# A nanobody on the surface of a cupin domain

The surface covered by this nanobody is a patch of β-strands and adjoining loops, where aliphatic side chains lie among polar and charged ones. It belongs to the C-terminal cupin domain of a type II phosphomannose isomerase from Flavobacteriaceae. All structures and binding outcomes here are predictions, with no experimental measurements behind them.

Target: MIETTFKYESSEKRPWGEYFVIHNTPDYKLKRIHVNPKGKLSYQYHHKRSEAWTIVQGTGSITLDGVEKDFTVGDTVLIPVGTKHRIENKTKQTVVFIEVQTGSYFGEDDIVRIEDDYGRD

Starting nanobody: QVQLQESGGGLVQAGGSLRLSCAASGSTSSIFANGWYRQAPGKQRELVAVIDGGRTYYADSVKGRFTISRDNAKNTVYLQMDSLRPEDTAVYYCNAYASTGVLRIYWGQGTQVTVSS

Modelled complex:
Amino acid sequence: MIETTFKYESSEKRPWGEYFVIHNTPDYKLKRIHVNPKGKLSYQYHHKRSEAWTIVQGTGSITLDGVEKDFTVGDTVLIPVGTKHRIENKTKQTVVFIEVQTGSYFGEDDIVRIEDDYGRD
Amino acid sequence: QVQLQESGGGLVQAGGSLRLSCAASGSTSSIFANGWYRQAPGKQRELVAVIDGGRTYYADSVKGRFTISRDNAKNTVYLQMDSLRPEDTAVYYCNAYASTGVLRIYWGQGTQVTVSS
Repeated sequence: MIETTFKYESSEKRPWGEYFVIHNTPDYKLKRIHVNPKGKLSYQYHHKRSEAWTIVQGTGSITLDGVEKDFTVGDTVLIPVGTKHRIENKTKQTVVFIEVQTGSYFGEDDIVRIEDDYGRD
Repeated sequence: QVQLQESGGGLVQAGGSLRLSCAASGSTSSIFANGWYRQAPGKQRELVAVIDGGRTYYADSVKGRFTISRDNAKNTVYLQMDSLRPEDTAVYYCNAYASTGVLRIYWGQGTQVTVSS
């Protein structure tokens, strides 16, 4: 059970969970992202921003350019511009991570979504 | 903390073969996956192959012709390139995915491969 005990500027519910924009500034955009059990974000990349992800609750399965690894509390992933990335929560507990965006543009229209590049069935 | 050096590039006739090597030094025990990318003039960098433990992945354009492999004892990743075509001409870069609690992606300087008709 997650209670909202933190301040945020806006939030958005998604099929896989919810994200909260904590700060949106010209220099960076900061999100807190909640991924429900069995939730899976889109496999995507960006043209104009890099991201850094730090897991603060649970264990997420993160894929970068087809390379998959589990990350847990305290682990950080640096995601350069153009790197294909996804997080999946294969567990029964909510995964929470903090995302810092840096770069020239943080709009949601700078998301290029990819289903499955490598024929995994 | 990880340094990568590619070698083995050069000029080769269409239909020929080359083997690229990527030697890693520094904190190599933190590397858990490696890849090869290429960039042709005027084009974006594209993934060629990835090796992640026992799993390999290839771009459709190179499947059946290129083979990625890793020699853990030498901290070296290879790209065997067979049946080369002029469209394989590019600068080839190796990379390493490394983590000691922070995942970072390290890149080599690149090696030129030129395939003549």

Residues are numbered sequentially along each chain, not by an antibody scheme. Every change is made in the binder, and each mutant is compared with the current lead, initially the starting nanobody.

## 1. Y97V

Binder Y97, in CDR3, hydrogen-bonds to target D65 and rests against target V67. The Y97V mutant's affinity is estimated to be lower than that of the current lead.

No reliable pose emerges. Valine is short and lacks a hydroxyl, so it probably cannot replace tyrosine's combination of reach and hydrogen bonding.

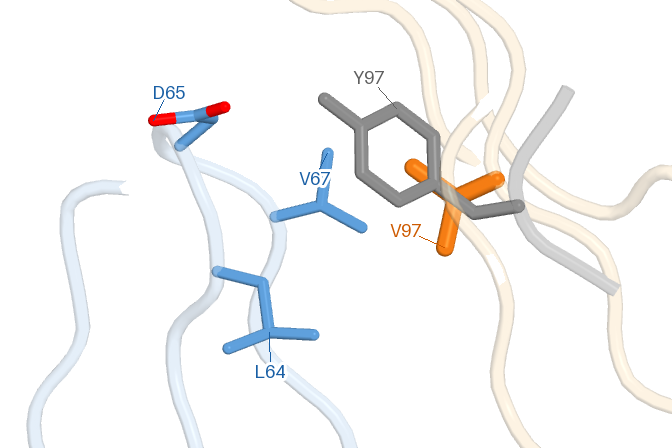
Y97V near target L64, D65 and V67, with the old side chain in gray, the new one in orange and target residues in blue. Here and below, any dashes link polar atoms that lie close in one sampled model; some don't hold up in repeat predictions, and the text doesn't count them.

## 2. F32E

In CDR1, binder F32 lies against target V67 and K69. Changing it to glutamate lowers the predicted affinity.

The mutant's placement is uncertain. Glutamate could in principle pair with the lysine, but the result suggests that a broad nonpolar face matters more here.

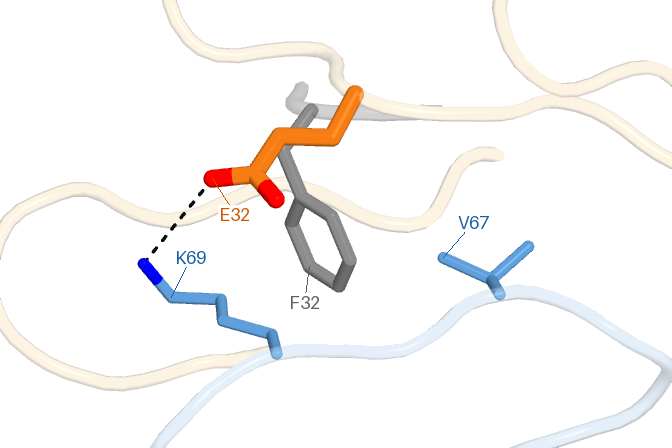
F32E beside target V67 and K69.

## 3. V102Q

Binder V102, in CDR3, sits against target T76 and L78. The V102Q mutant is predicted to bind more weakly than the current lead.

Its complex cannot be modelled with confidence. The flanking G101 and L103 form backbone hydrogen bonds with the target strand, and flexible glutamine may support this extended arrangement less well than β-branched valine.

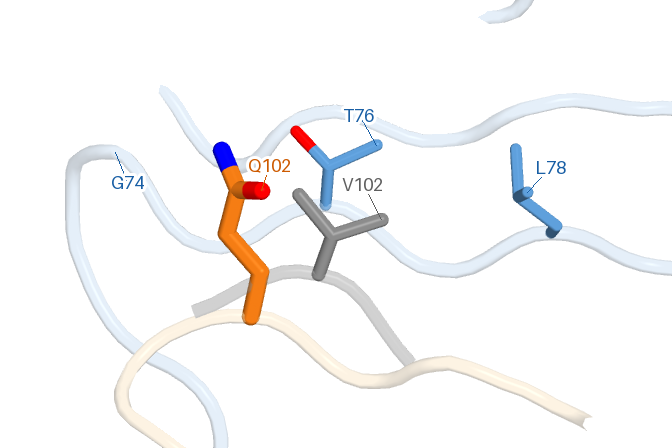
V102Q with target G74, T76 and L78.

## 4. V102T

The same valine, in contact with target T76 and L78, now becomes threonine. The computed hold on the target is neither tighter nor looser, and the lead stays as it is.

T102 keeps both contacts. Threonine shares valine's size and branching, so shape appears to count for more here than a wholly nonpolar surface.

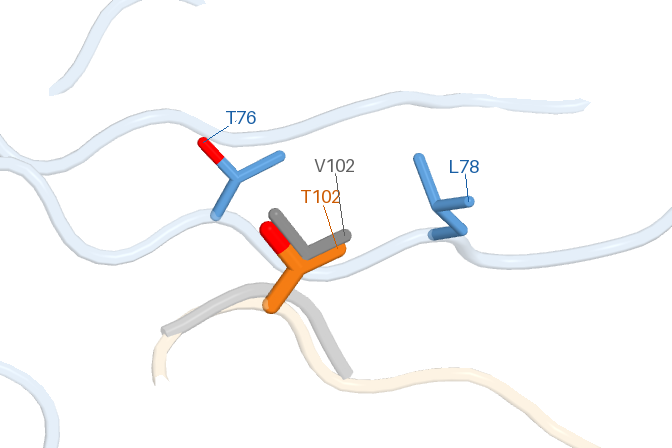
V102T against target T76 and L78.

## 5. Y97I

Isoleucine replaces binder Y97, the partner of target D65 and V67. Affinity is estimated to fall below that of the current lead.

As with valine, the binding geometry is unresolved. Extra aliphatic bulk evidently does not substitute for tyrosine, although these mutants cannot separate the role of its ring from that of its hydroxyl.

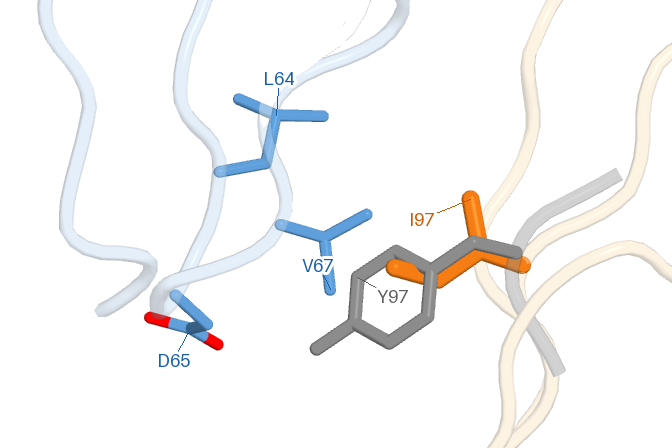
Y97I near target L64, D65 and V67.

## 6. L103N

Binder L103, in CDR3, nestles among target L64, F71 and V77, while its backbone hydrogen-bonds to that of target T76 and L78. L103N lowers the predicted affinity.

No dependable pose is obtained. Asparagine is close to leucine in size, but burying its amide among hydrophobic groups would cost hydration with little in return.

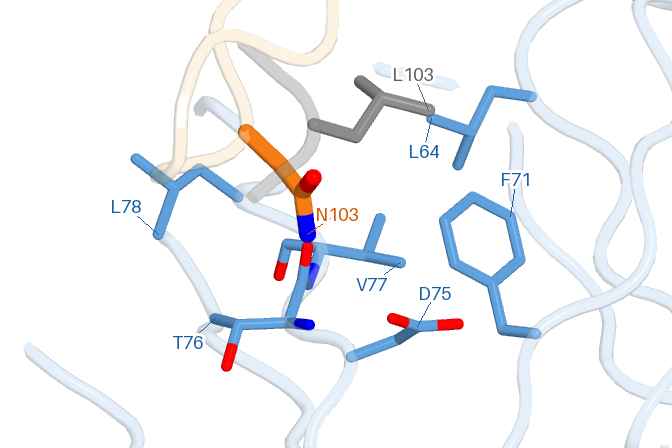
L103N laid onto the earlier design's pose, among target L64, F71, D75, T76, V77 and L78.

## 7. F32P

Proline takes the place of the binder's F32 ring, which covers target V67 and K69. The mutant is expected to bind more weakly than the current lead.

How it would dock is unclear. Proline offers much less surface and restricts the CDR1 backbone, and either effect could contribute.

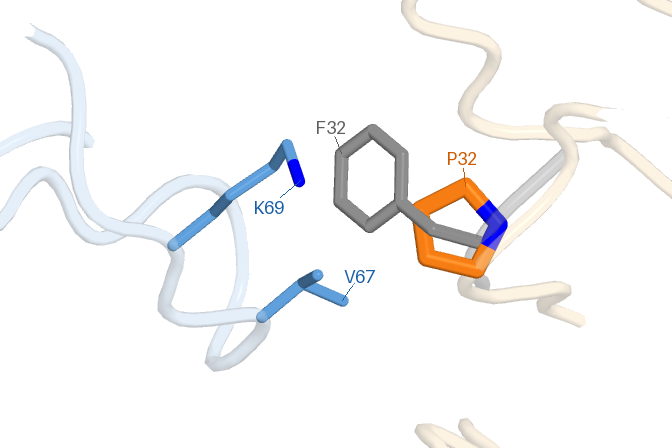
F32P laid onto the earlier design's pose, beside target V67 and K69.

## 8. L103S

Serine replaces binder L103 in the hydrophobic cluster of target L64, F71 and V77. The modelled hold on the target is looser.

This mutant also lacks a trustworthy pose. Serine can make the same backbone bonds in principle, so the loss points to the missing nonpolar side chain.

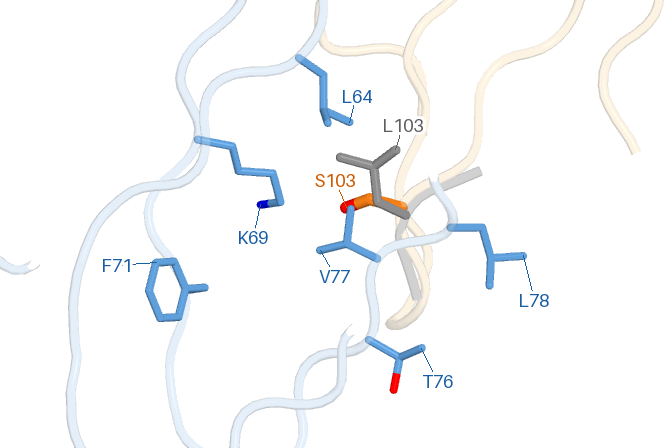
L103S with target L64, K69, F71, T76, V77 and L78.

## 9. A33L

The methyl group of binder A33, in CDR1, touches target V67. The A33L mutant's affinity is estimated to be lower than the current lead's.

Its orientation on the target remains in doubt. Binder F32, D52 and Y97 also converge on that valine, which may leave too little room for leucine.

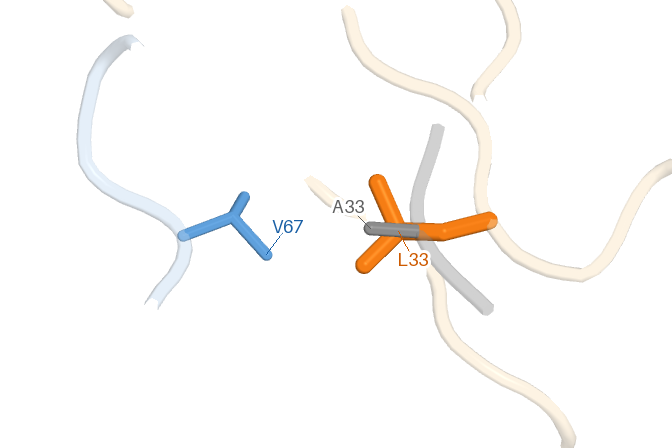
A33L next to target V67.

## 10. Y57F

Binder Y57, in CDR2, leans on target Y118, near the C-terminus. Removing its hydroxyl through Y57F leaves the predicted affinity about unchanged, and the change is not kept.

The hydroxyl seems dispensable, but the mutant's pose is too uncertain to show whether the ring contact survives.

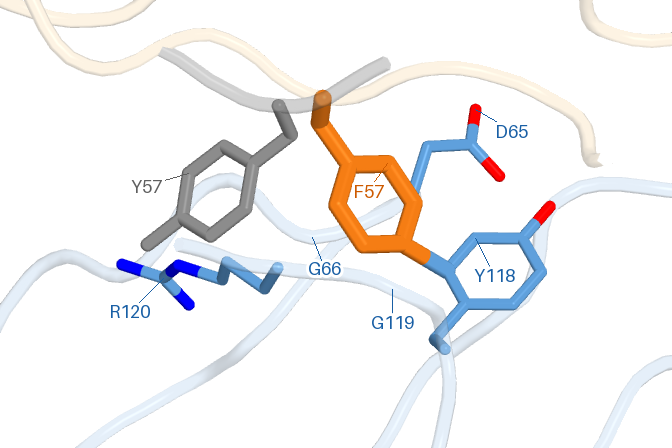
Y57F with target D65, G66, Y118, G119 and R120.

## 11. Y57S

Serine at binder position 57 removes the whole ring that meets target Y118. The Y57S mutant is predicted to bind more strongly, and it becomes the current lead.

S57 has no persistent contact with the target, so no new interaction explains the gain. A bulky ring here, whether tyrosine or phenylalanine, may hinder the fit of the rest of the interface.

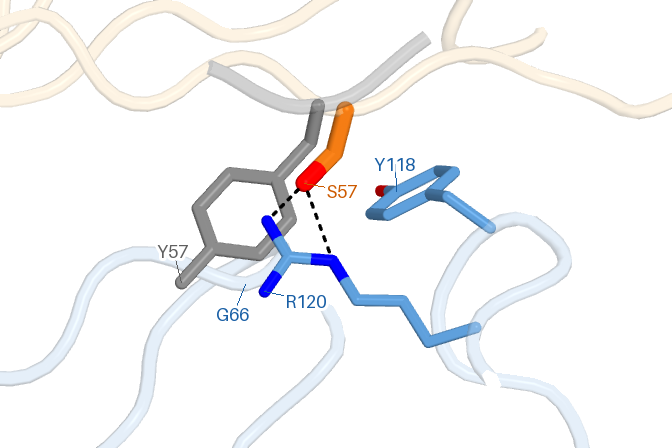
Y57S with target G66, Y118 and R120.

## 12. R104A

Binder R104, in CDR3, lies along target L78. With R104A, the computed hold is about the same, and the lead retains arginine.

A104 only grazes L78, while binder L103 gains contact with target K69 and loses it with L64 and F71. Despite this rearrangement, arginine's length and charge appear to add little overall.

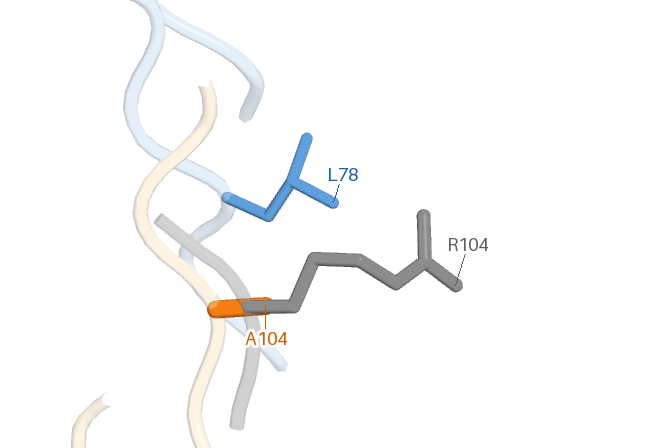
R104A beside target L78.

## 13. F32V

Valine replaces binder F32 over target V67 and K69. Affinity is estimated to be far lower than that of the current lead.

No convincing pose is found. Together with glutamate and proline, valine suggests that this position needs the breadth of the ring, and that hydrophobicity alone is insufficient.

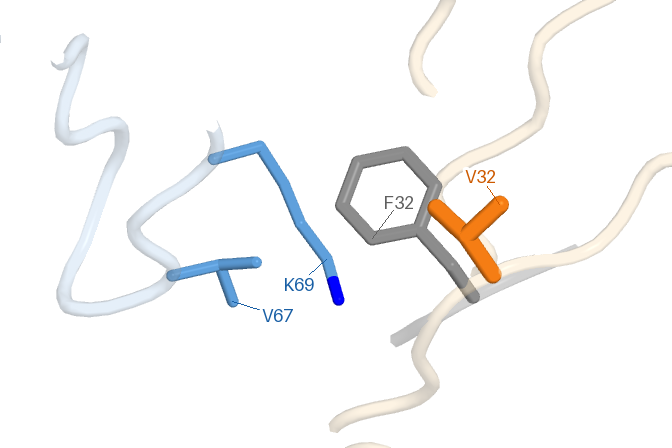
F32V beside target V67 and K69.

## 14. S99F

Binder S99, in CDR3, makes only glancing contact with target K69. S99F raises the predicted affinity greatly and joins Y57S in the current lead.

F99 packs against target K69, F71 and D75, probably covering surface that serine leaves unused. Elsewhere, binder R45 gains a salt bridge to target D65, and binder Y97 trades its earlier D65 hydrogen bond for bonds to the backbone of target L64 and D65. The benefit may thus include better seating of the whole nanobody.

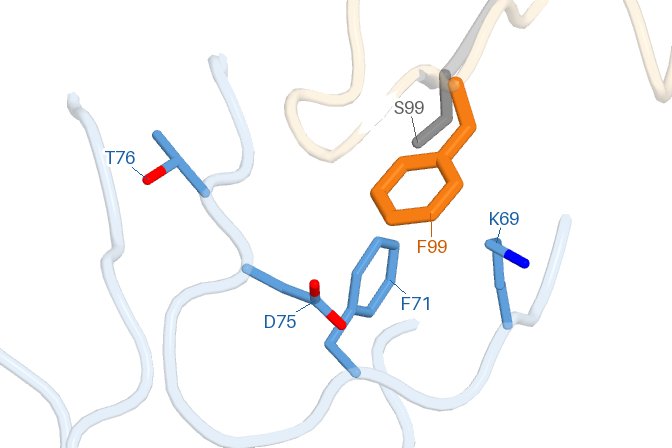
S99F with target K69, F71, D75 and T76.

## 15. L103W

Tryptophan replaces binder L103, whose side chain meets target L64, F71 and V77. The mutant is expected to bind far more weakly than the current lead.

W103 retains those contacts and the backbone bonds, and also reaches target I62, V67, E68 and K69. The wider contact probably reflects crowding, with the indole too large to fit comfortably.

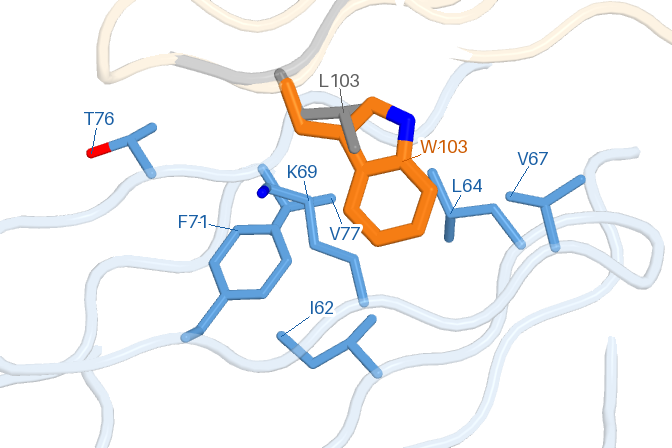
W103, from the L103W change, among target I62, L64, V67, K69, F71, T76 and V77.

## 16. V50K

Binder V50, in CDR2, touches target V67 in the current lead. Changing it to lysine loosens the modelled hold.

K50 instead lies against target G66 and hydrogen-bonds to its backbone, while binder A33 loses contact with target V67. The new polar bond apparently does not repay the lost nonpolar packing.

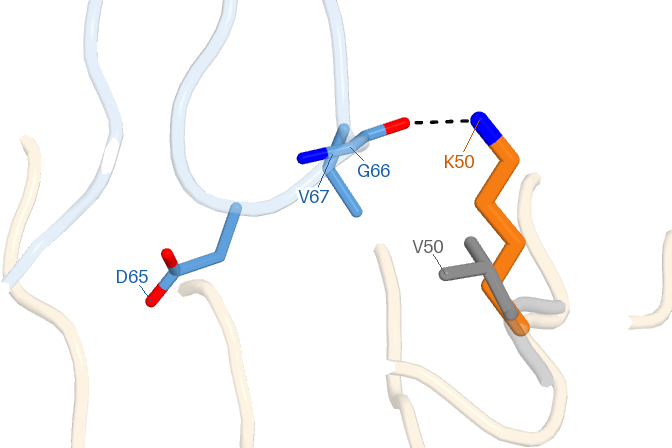
V50K near target D65, G66 and V67.

## 17. L103F

Phenylalanine now replaces binder L103 against target L64, F71 and V77. Affinity is estimated to be far lower than that of the current lead.

F103 preserves leucine's contacts and backbone bonds, but binder Y97 loses both its packing and its hydrogen bond with target L64. As with tryptophan, a rigid ring seems too bulky for this site, here at a neighbor's expense.

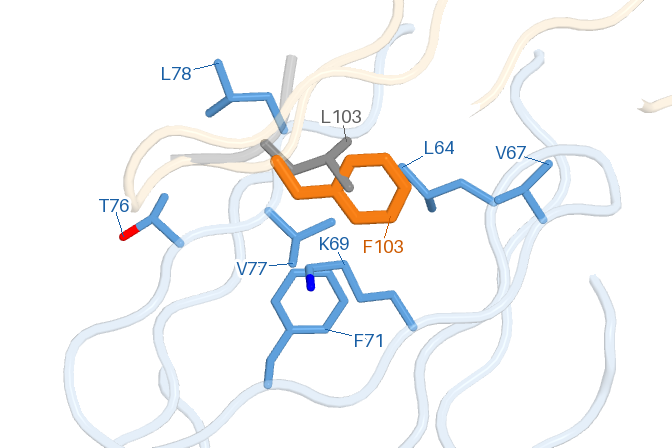
L103F among target L64, V67, K69, F71, T76, V77 and L78.

## What the target wants from a binder

The best design overall is Y57S+S99F, with a confidently modelled interface and predicted binding far stronger than that of the starting nanobody.

Final nanobody: QVQLQESGGGLVQAGGSLRLSCAASGSTSSIFANGWYRQAPGKQRELVAVIDGGRTSYADSVKGRFTISRDNAKNTVYLQMDSLRPEDTAVYYCNAYAFTGVLRIYWGQGTQVTVSS

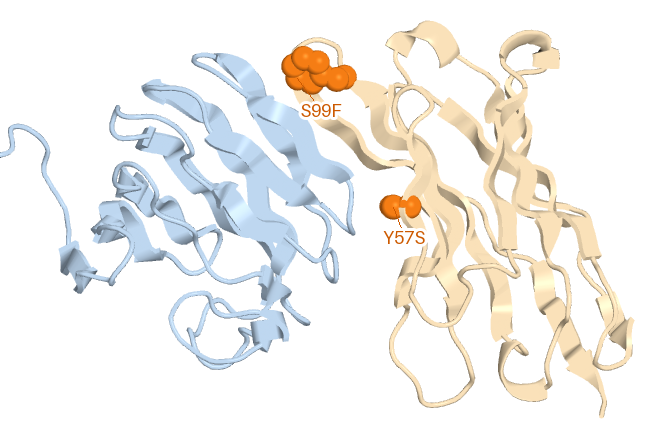
The final complex, with the target in pale blue, the binder in pale orange and the side chains changed from the start as orange spheres.

The predictions favor a CDR3 that pairs with the target strand, through backbone bonds from binder G101 and L103 to target T76 and L78. Binder position 103 prefers leucine against target L64, F71 and V77, over both polar and aromatic replacements. Position 102 accepts β-branched valine or threonine, while position 104 tolerates alanine.

Aromatic residues are favored at binder F32, over target V67 and K69; at F99, against target K69, F71 and D75; and at Y97, which bonds to the backbone of target L64 and D65. Compact, nonpolar binder residues A33 and V50 complete the packing on target V67, and framework residues Y37 and R45 engage target D65. At binder position 57, serine is preferred to a ring.

The predictions argue against giving up the rings at binder positions 32 and 97, enlarging 33 or 103, and placing long polar side chains at 50 or 102. On this surface, a side chain that fits its site is favored over one that merely touches more of the target.